The target is the ribonuclease P protein component of Clostridium perfringens.

Target sequence: MLLSLRKNNEFRTVYRRGKSYANDLLVLYVYPNRKNVTKDGERFNKVGVSVSKKVGKSVVRSRVKRLILENYRLNSSELKEGYDFVFIARVAINGKDFKQVGKAMNNLIKKAGLRDNEKIVHSND

Starting minibinder sequence: MHPTDDIANHTPEQLEDAIGLLENIVPHAMRNAAESGGKDRRIYQAVAIDAAEHLIDTIKKLIEKLQ

This is the structural model for those sequences.
Amino acid sequence: MLLSLRKNNEFRTVYRRGKSYANDLLVLYVYPNRKNVTKDGERFNKVGVSVSKKVGKSVVRSRVKRLILENYRLNSSELKEGYDFVFIARVAINGKDFKQVGKAMNNLIKKAGLRDNEKIVHSND
Amino acid sequence: MHPTDDIANHTPEQLEDAIGLLENIVPHAMRNAAESGGKDRRIYQAVAIDAAEHLIDTIKKLIEKLQ
């Protein structure tokens, strides 16, 4: 299940205090948030996505949001926990497909050191 | 919905909030550019410009709504 950033102050904290990484298609903000813990002590991530009107018309922006969130969902079980993430779509993302967005996302996840090696599943396992 | 997206229907207060968020992105990107070389520097410079253009658009919308 995806948990989303919703409140303005959540986004403000991420942009003010987080670290950012970018490539041709995406910007990623990463903020370690100590409040991302359940009552049972389980840590979790939250995600936000921004797609401005510069990317395209409403149908294009909706498709881009879906591609980002679907790629994030694919990766989410392998990520370190306890973070707030924000992905910002760059204009060049218009016209890209699922795999192209996934490659760009994986590049940023690697740059940010966000994969949890203990969670990575190998084909022989 | 991200607060800086789809601003056409934002109230003046929501537009002020969006402006506050965008104001953080520009200098953050410029710091990353200053700390980077080659392709990465150019990418962060473009990110800063894109954020600045988004900020200007949001300010214009606020001014429009206050008239």

All structures and changes in binding described here are computed predictions, not measurements.

The first candidate carries p.Val47Asp in the binder's second helix, where valine rests against target Val27 and Arg90. It is predicted to bind worse, so the starting design remains the running best. Aspartate keeps the Val27 contact but loses Arg90, despite their opposite charges. A short carboxylate is probably a poor substitute for nonpolar packing here.

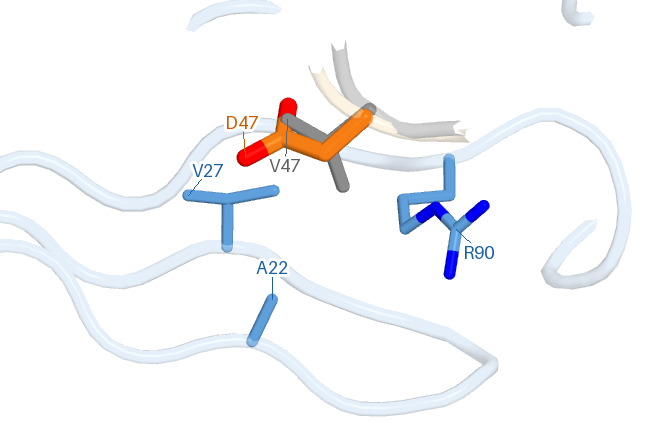
Binder p.Val47Asp beside target Ala22, Val27 and Arg90, with the old side chain gray, the new one orange and target residues blue. In every panel, a dashed line is a polar contact in that particular model; the discussion ignores those that don't recur across predictions.

In the binder's N-terminal loop, p.Asp5Gln replaces an aspartate that lies against target Ser50 and Val51, hydrogen-bonding to the serine and to the valine's backbone. Predicted binding is far weaker, and the mutation is dropped. The binder shifts, placing Gln5 against target Lys53, Gly56, Lys57, Ser58 and Arg61, while binder His2 leaves target Phe11 and Tyr15. The short, charged aspartate seems to hold the loop in a position that the longer, neutral glutamine cannot maintain.

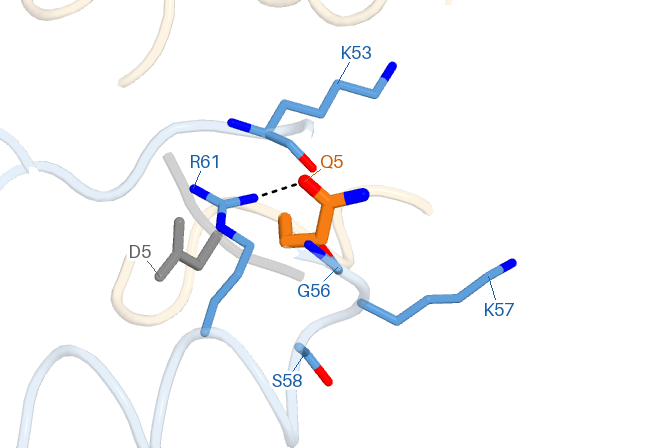
Binder p.Asp5Gln with target Lys53, Gly56, Lys57, Ser58 and Arg61, the old binder superimposed on the new pose.

The mutation p.His2Ser alters a loop histidine that nestles among target Phe11, Tyr15, Val49 and Ser50 and hydrogen-bonds to Tyr15. This candidate scores far below the running best and is set aside. Serine only grazes target Lys65, and as the binder moves, its Pro3 loses target Phe11 and its Asp5 loses target Ser50. Serine is probably too small to fill the site and anchor the loop.

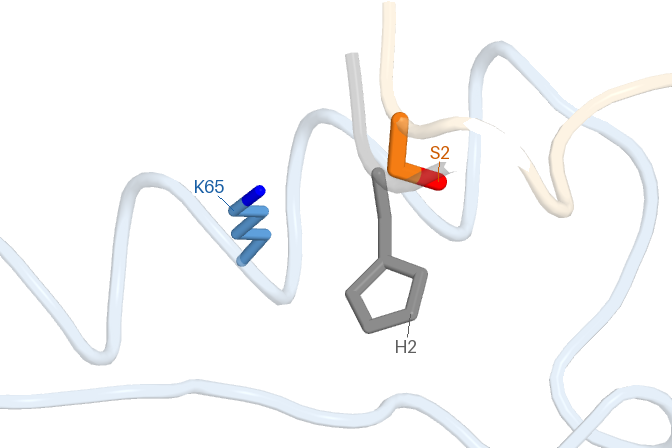
Binder p.His2Ser with target Lys65, the old binder superimposed on the new pose.

In the binder's first helix, p.Ile25Val shortens a side chain that contacts target Tyr15. The result is a poorer predicted binder, so isoleucine stays. Valine touches both Tyr15 and Tyr29 of the target, but binder Leu21 loses target Asn8, and binder His28 trades target Gly18 and Lys19 for the Tyr15 backbone. Isoleucine's particular size may help seat this helix.

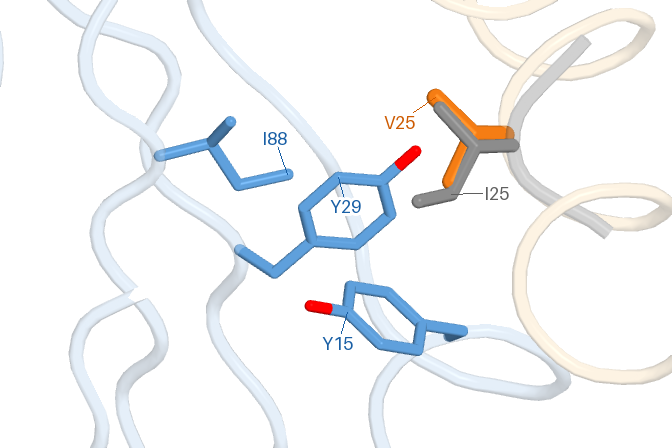
Binder p.Ile25Val near target Tyr15, Tyr29 and Ile88.

With p.His2Phe, a phenyl ring replaces the binder imidazole that hydrogen-bonds to target Tyr15 and meets Phe11, Val49 and Ser50. The mutation is predicted to be very harmful and is not kept. Phenylalanine retains the latter three contacts but loses Tyr15, and the binder shifts, separating its Asp5 from target Ser50. This suggests that the site needs histidine's polar ring nitrogens as well as its bulk.

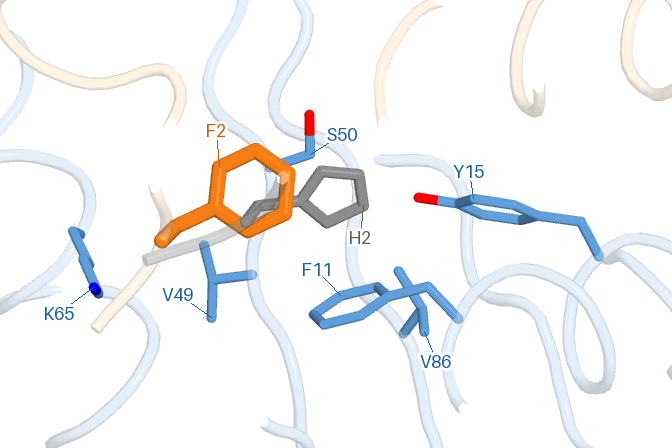
Binder p.His2Phe among target Phe11, Tyr15, Val49, Ser50, Lys65 and Val86.

The next candidate carries p.Tyr44Trp in the binder's second helix, where tyrosine lies on target Tyr21 and Ala22 and hydrogen-bonds to the Ala22 backbone. It is predicted to bind better and becomes the running best. Tryptophan gives up that bond and spreads across target Ser20, Tyr21, Ala22 and Val27, while binder Asp40 loses its salt bridge to target Lys111. This largely nonpolar strand surface may prefer an aromatic side chain without a hydroxyl group.

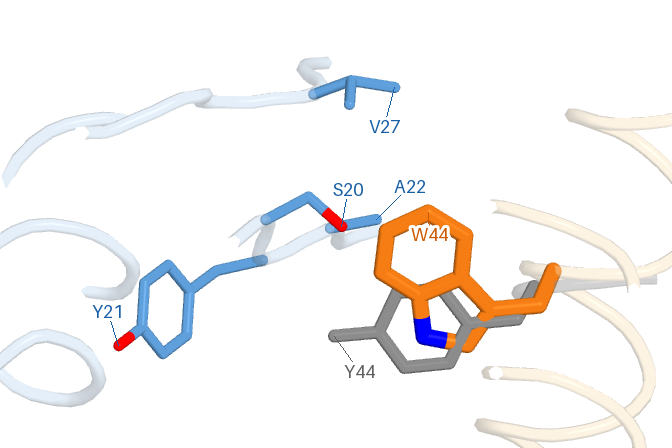
Binder p.Tyr44Trp against target Ser20, Tyr21, Ala22 and Val27.

On the Trp44 background, p.His2Phe again replaces the binder histidine that contacts target Phe11, Tyr15, Val49 and Ser50. Predicted binding is much weaker, and His2 is retained. This time phenylalanine merely brushes target Asn8, and binder Asp5 loses its hydrogen bonds to target Ser50 and Val51. Binder positions 2 and 5 appear to depend on each other for placement.

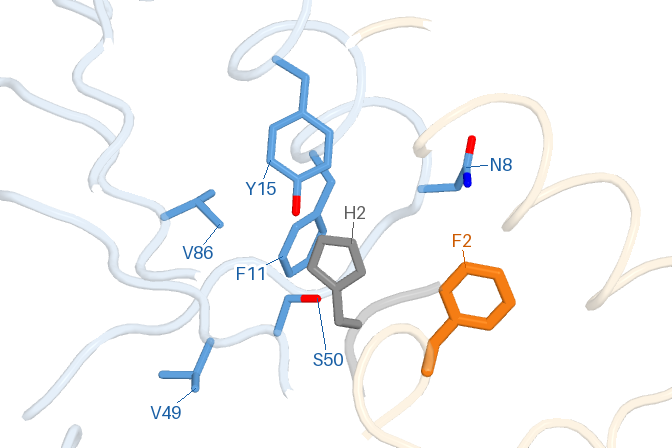
Binder p.His2Phe with target Asn8, Phe11, Tyr15, Val49, Ser50 and Val86.

The pair p.Asp17Gln + p.Asp50Glu alters both binder helices: Asp17 touches target Asn8, and Asp50 forms a salt bridge with target Lys54. The candidate scores slightly above the running best, and both mutations are carried forward. Gln17 still meets Asn8, whereas Glu50 now pairs with target Arg90 and leans on Val91. Binder Thr4 also gains a hydrogen bond to target Ser50. Glutamate's longer reach may help, but the gain cannot be assigned to either mutation alone.

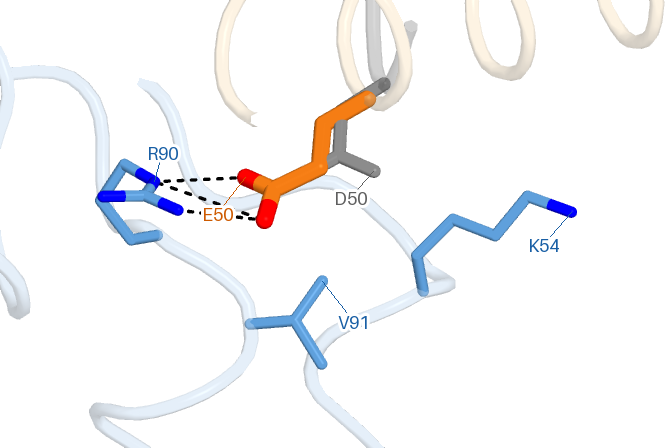
Binder p.Asp50Glu with target Lys54, Arg90 and Val91.

The mutation p.Trp44Phe reduces the binder ring system that covers target Ser20, Tyr21, Ala22 and Val27. Predicted binding is essentially unchanged, and the running best keeps tryptophan. Phenylalanine reaches only Tyr21 and Ala22, while salt bridges form from binder Asp40 and Asp57 to target Lys111 and Lys53, respectively. Tryptophan's wider footprint thus seems dispensable, either because these bridges compensate or because lacking tyrosine's hydroxyl matters more than size.

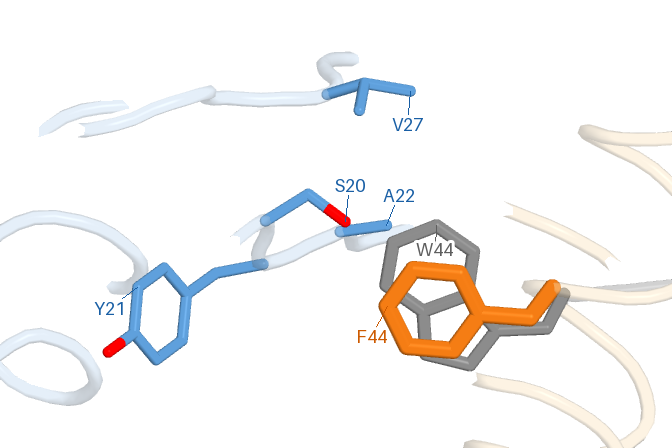
Binder p.Trp44Phe against target Ser20, Tyr21, Ala22 and Val27.

With p.Ile25Tyr, an aromatic residue replaces the binder isoleucine that rests on target Tyr15. This candidate is predicted to bind worse and is discarded. The new tyrosine contacts target Tyr29 and Ile88 instead, and neighboring binder Asn24 loses target Tyr15 and Arg16. Taken with the valine result, this suggests a close fit that both smaller and larger side chains disturb.

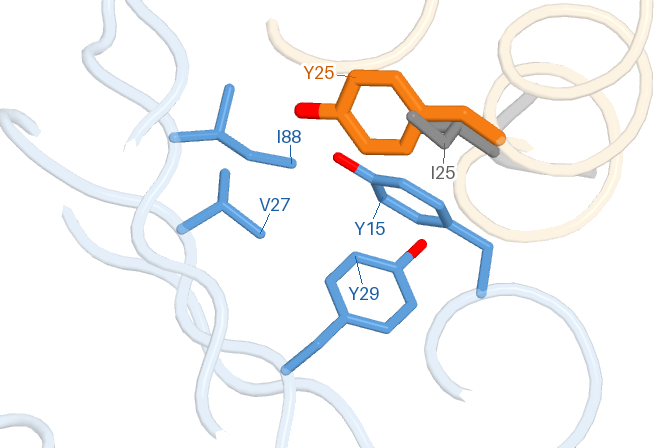
Binder p.Ile25Tyr near target Tyr15, Val27, Tyr29 and Ile88.

Back in the binder's loop, p.His2Ile puts a branched aliphatic residue where histidine meets target Phe11, Tyr15, Val49 and Ser50. It yields a far poorer predicted binder, leaving the running best in place. Isoleucine touches all of these except Tyr15, and binder Asp5 loses its hydrogen bond to Ser50. Nonpolar packing apparently cannot replace a ring that both fills the site and bonds to Tyr15.

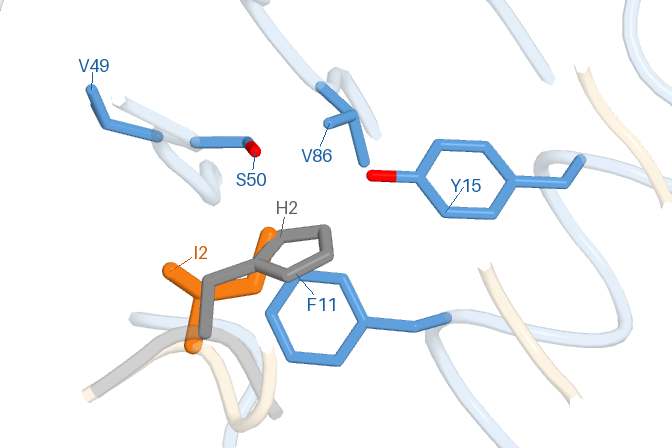
Binder p.His2Ile among target Phe11, Tyr15, Val49, Ser50 and Val86.

In the binder's second helix, p.Glu53Asp shortens an acidic side chain lying against target Lys54. The mutation is predicted to be harmless but brings no clear gain, so Glu53 stays. Aspartate makes only marginal contact with the lysine, which suggests that close packing at this position contributes little, at least while the negative charge remains.

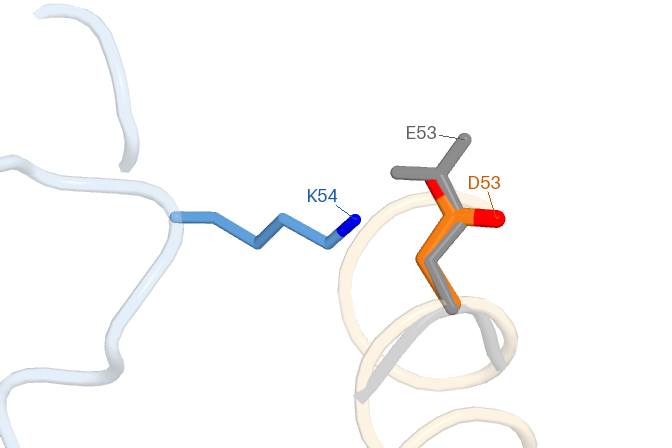
Binder p.Glu53Asp beside target Lys54.

The following candidate carries p.Asn24Ile in the binder's first helix, where asparagine contacts target Tyr15 and Arg16. Predicted binding is slightly stronger, making this the running best. Isoleucine sits against target Arg12 and Tyr15, and new hydrogen bonds join binder His28 to target Tyr29 and binder Glu50 to the backbone of target Val91. The small gain may reflect a subtle reseating of the helices, or the removal of asparagine, which generally suits helices poorly.

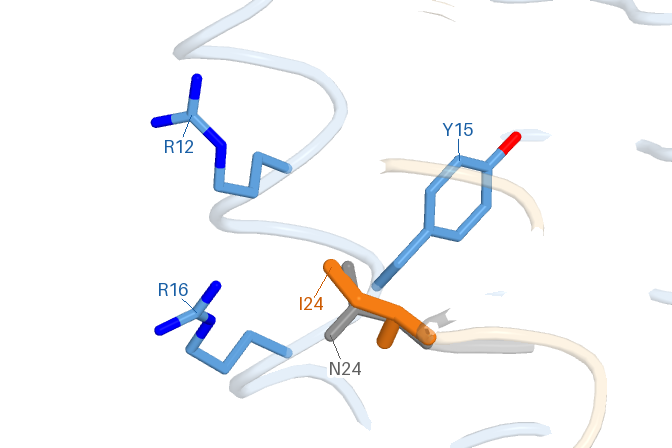
Binder p.Asn24Ile with target Arg12, Tyr15 and Arg16.

The mutation p.Thr4Ser removes a methyl group from a binder loop residue that hydrogen-bonds to target Ser50. The candidate scores about level with the running best, which keeps threonine. Serine scarcely reaches Ser50, so this hydrogen bond is probably a minor part of the loop's attachment.

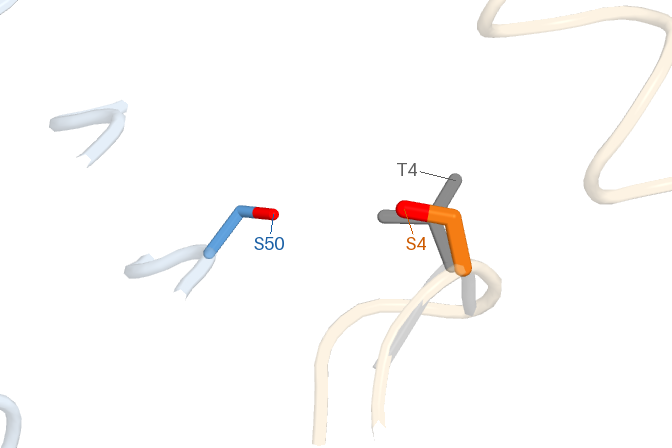
Binder p.Thr4Ser beside target Ser50.

In p.Met1Gly + p.Ile24Met, the binder loses a terminal methionine that only skims target Arg6, Phe11 and Lys65, and an isoleucine that rests on target Arg12 and Tyr15. Predicted binding is about the same, and neither mutation is adopted. Gly1 has no consistent target partner, while Met24 keeps both of isoleucine's contacts and adds target Arg16. Both positions look tolerant, although opposing effects could be cancelling.

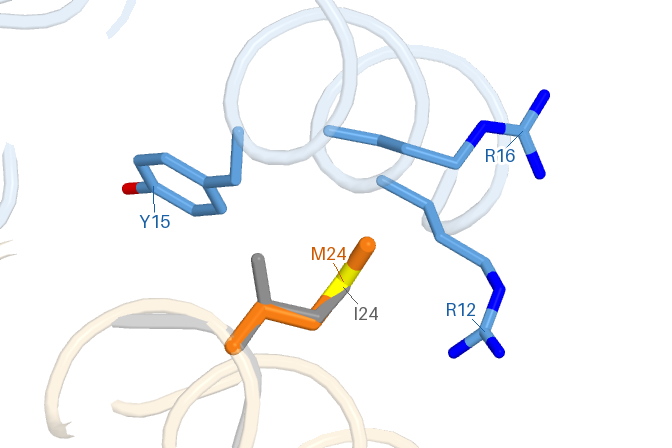
Binder p.Ile24Met with target Arg12, Tyr15 and Arg16.

With p.Ile24Asp, a negative charge replaces the binder's nonpolar contact with target Arg12 and Tyr15. The candidate is predicted to bind about equally well, and Ile24 is retained. The new aspartate turns to target Arg16 and forms a salt bridge. Charge pairing can apparently stand in for packing, so this position need not be hydrophobic.

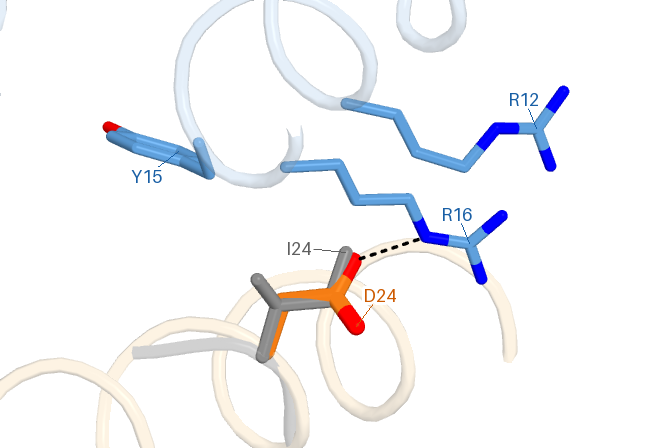
Binder p.Ile24Asp with target Arg12, Tyr15 and Arg16.

The highest-ranked design in the series carries p.Asp17Gln + p.Asn24Ile + p.Tyr44Trp + p.Asp50Glu. It is predicted to bind far better than the starting design, and its interface is modelled with confidence.

Final minibinder sequence: MHPTDDIANHTPEQLEQAIGLLEIIVPHAMRNAAESGGKDRRIWQAVAIEAAEHLIDTIKKLIEKLQ

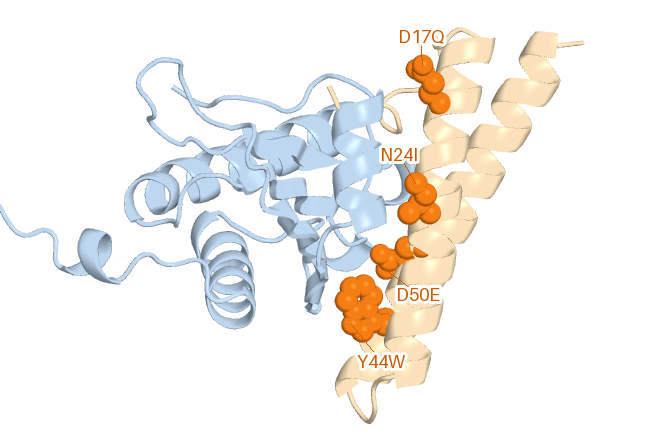
The final complex, with the target pale blue, the binder pale orange and side chains that differ from the start as orange spheres.

The predictions favor, above all, a binder loop anchored by His2 and Asp5. Histidine fills the site beside target Phe11 and Val49 while hydrogen-bonding to Tyr15, and aspartate bonds to target Ser50 and the Val51 backbone. Every replacement tried at these two positions greatly weakens predicted binding.

Along the binder's helices, the predictions favor a medium-sized aliphatic Ile25 against target Tyr15, a nonpolar Val47 against target Val27 and Arg90, and tryptophan or phenylalanine at position 44 over target Tyr21 and Ala22. Binder Glu50, which pairs with target Arg90, is mildly favored in combination with binder Gln17. Binder position 24 accepts either nonpolar packing or an acid facing target Arg16, and binder positions 4 and 53 tolerate conservative mutations. The binder changes to avoid are shrinking or enlarging Ile25, placing aspartate at position 47, and giving up the polar contacts of His2 or Asp5, even for a side chain that touches more of the target.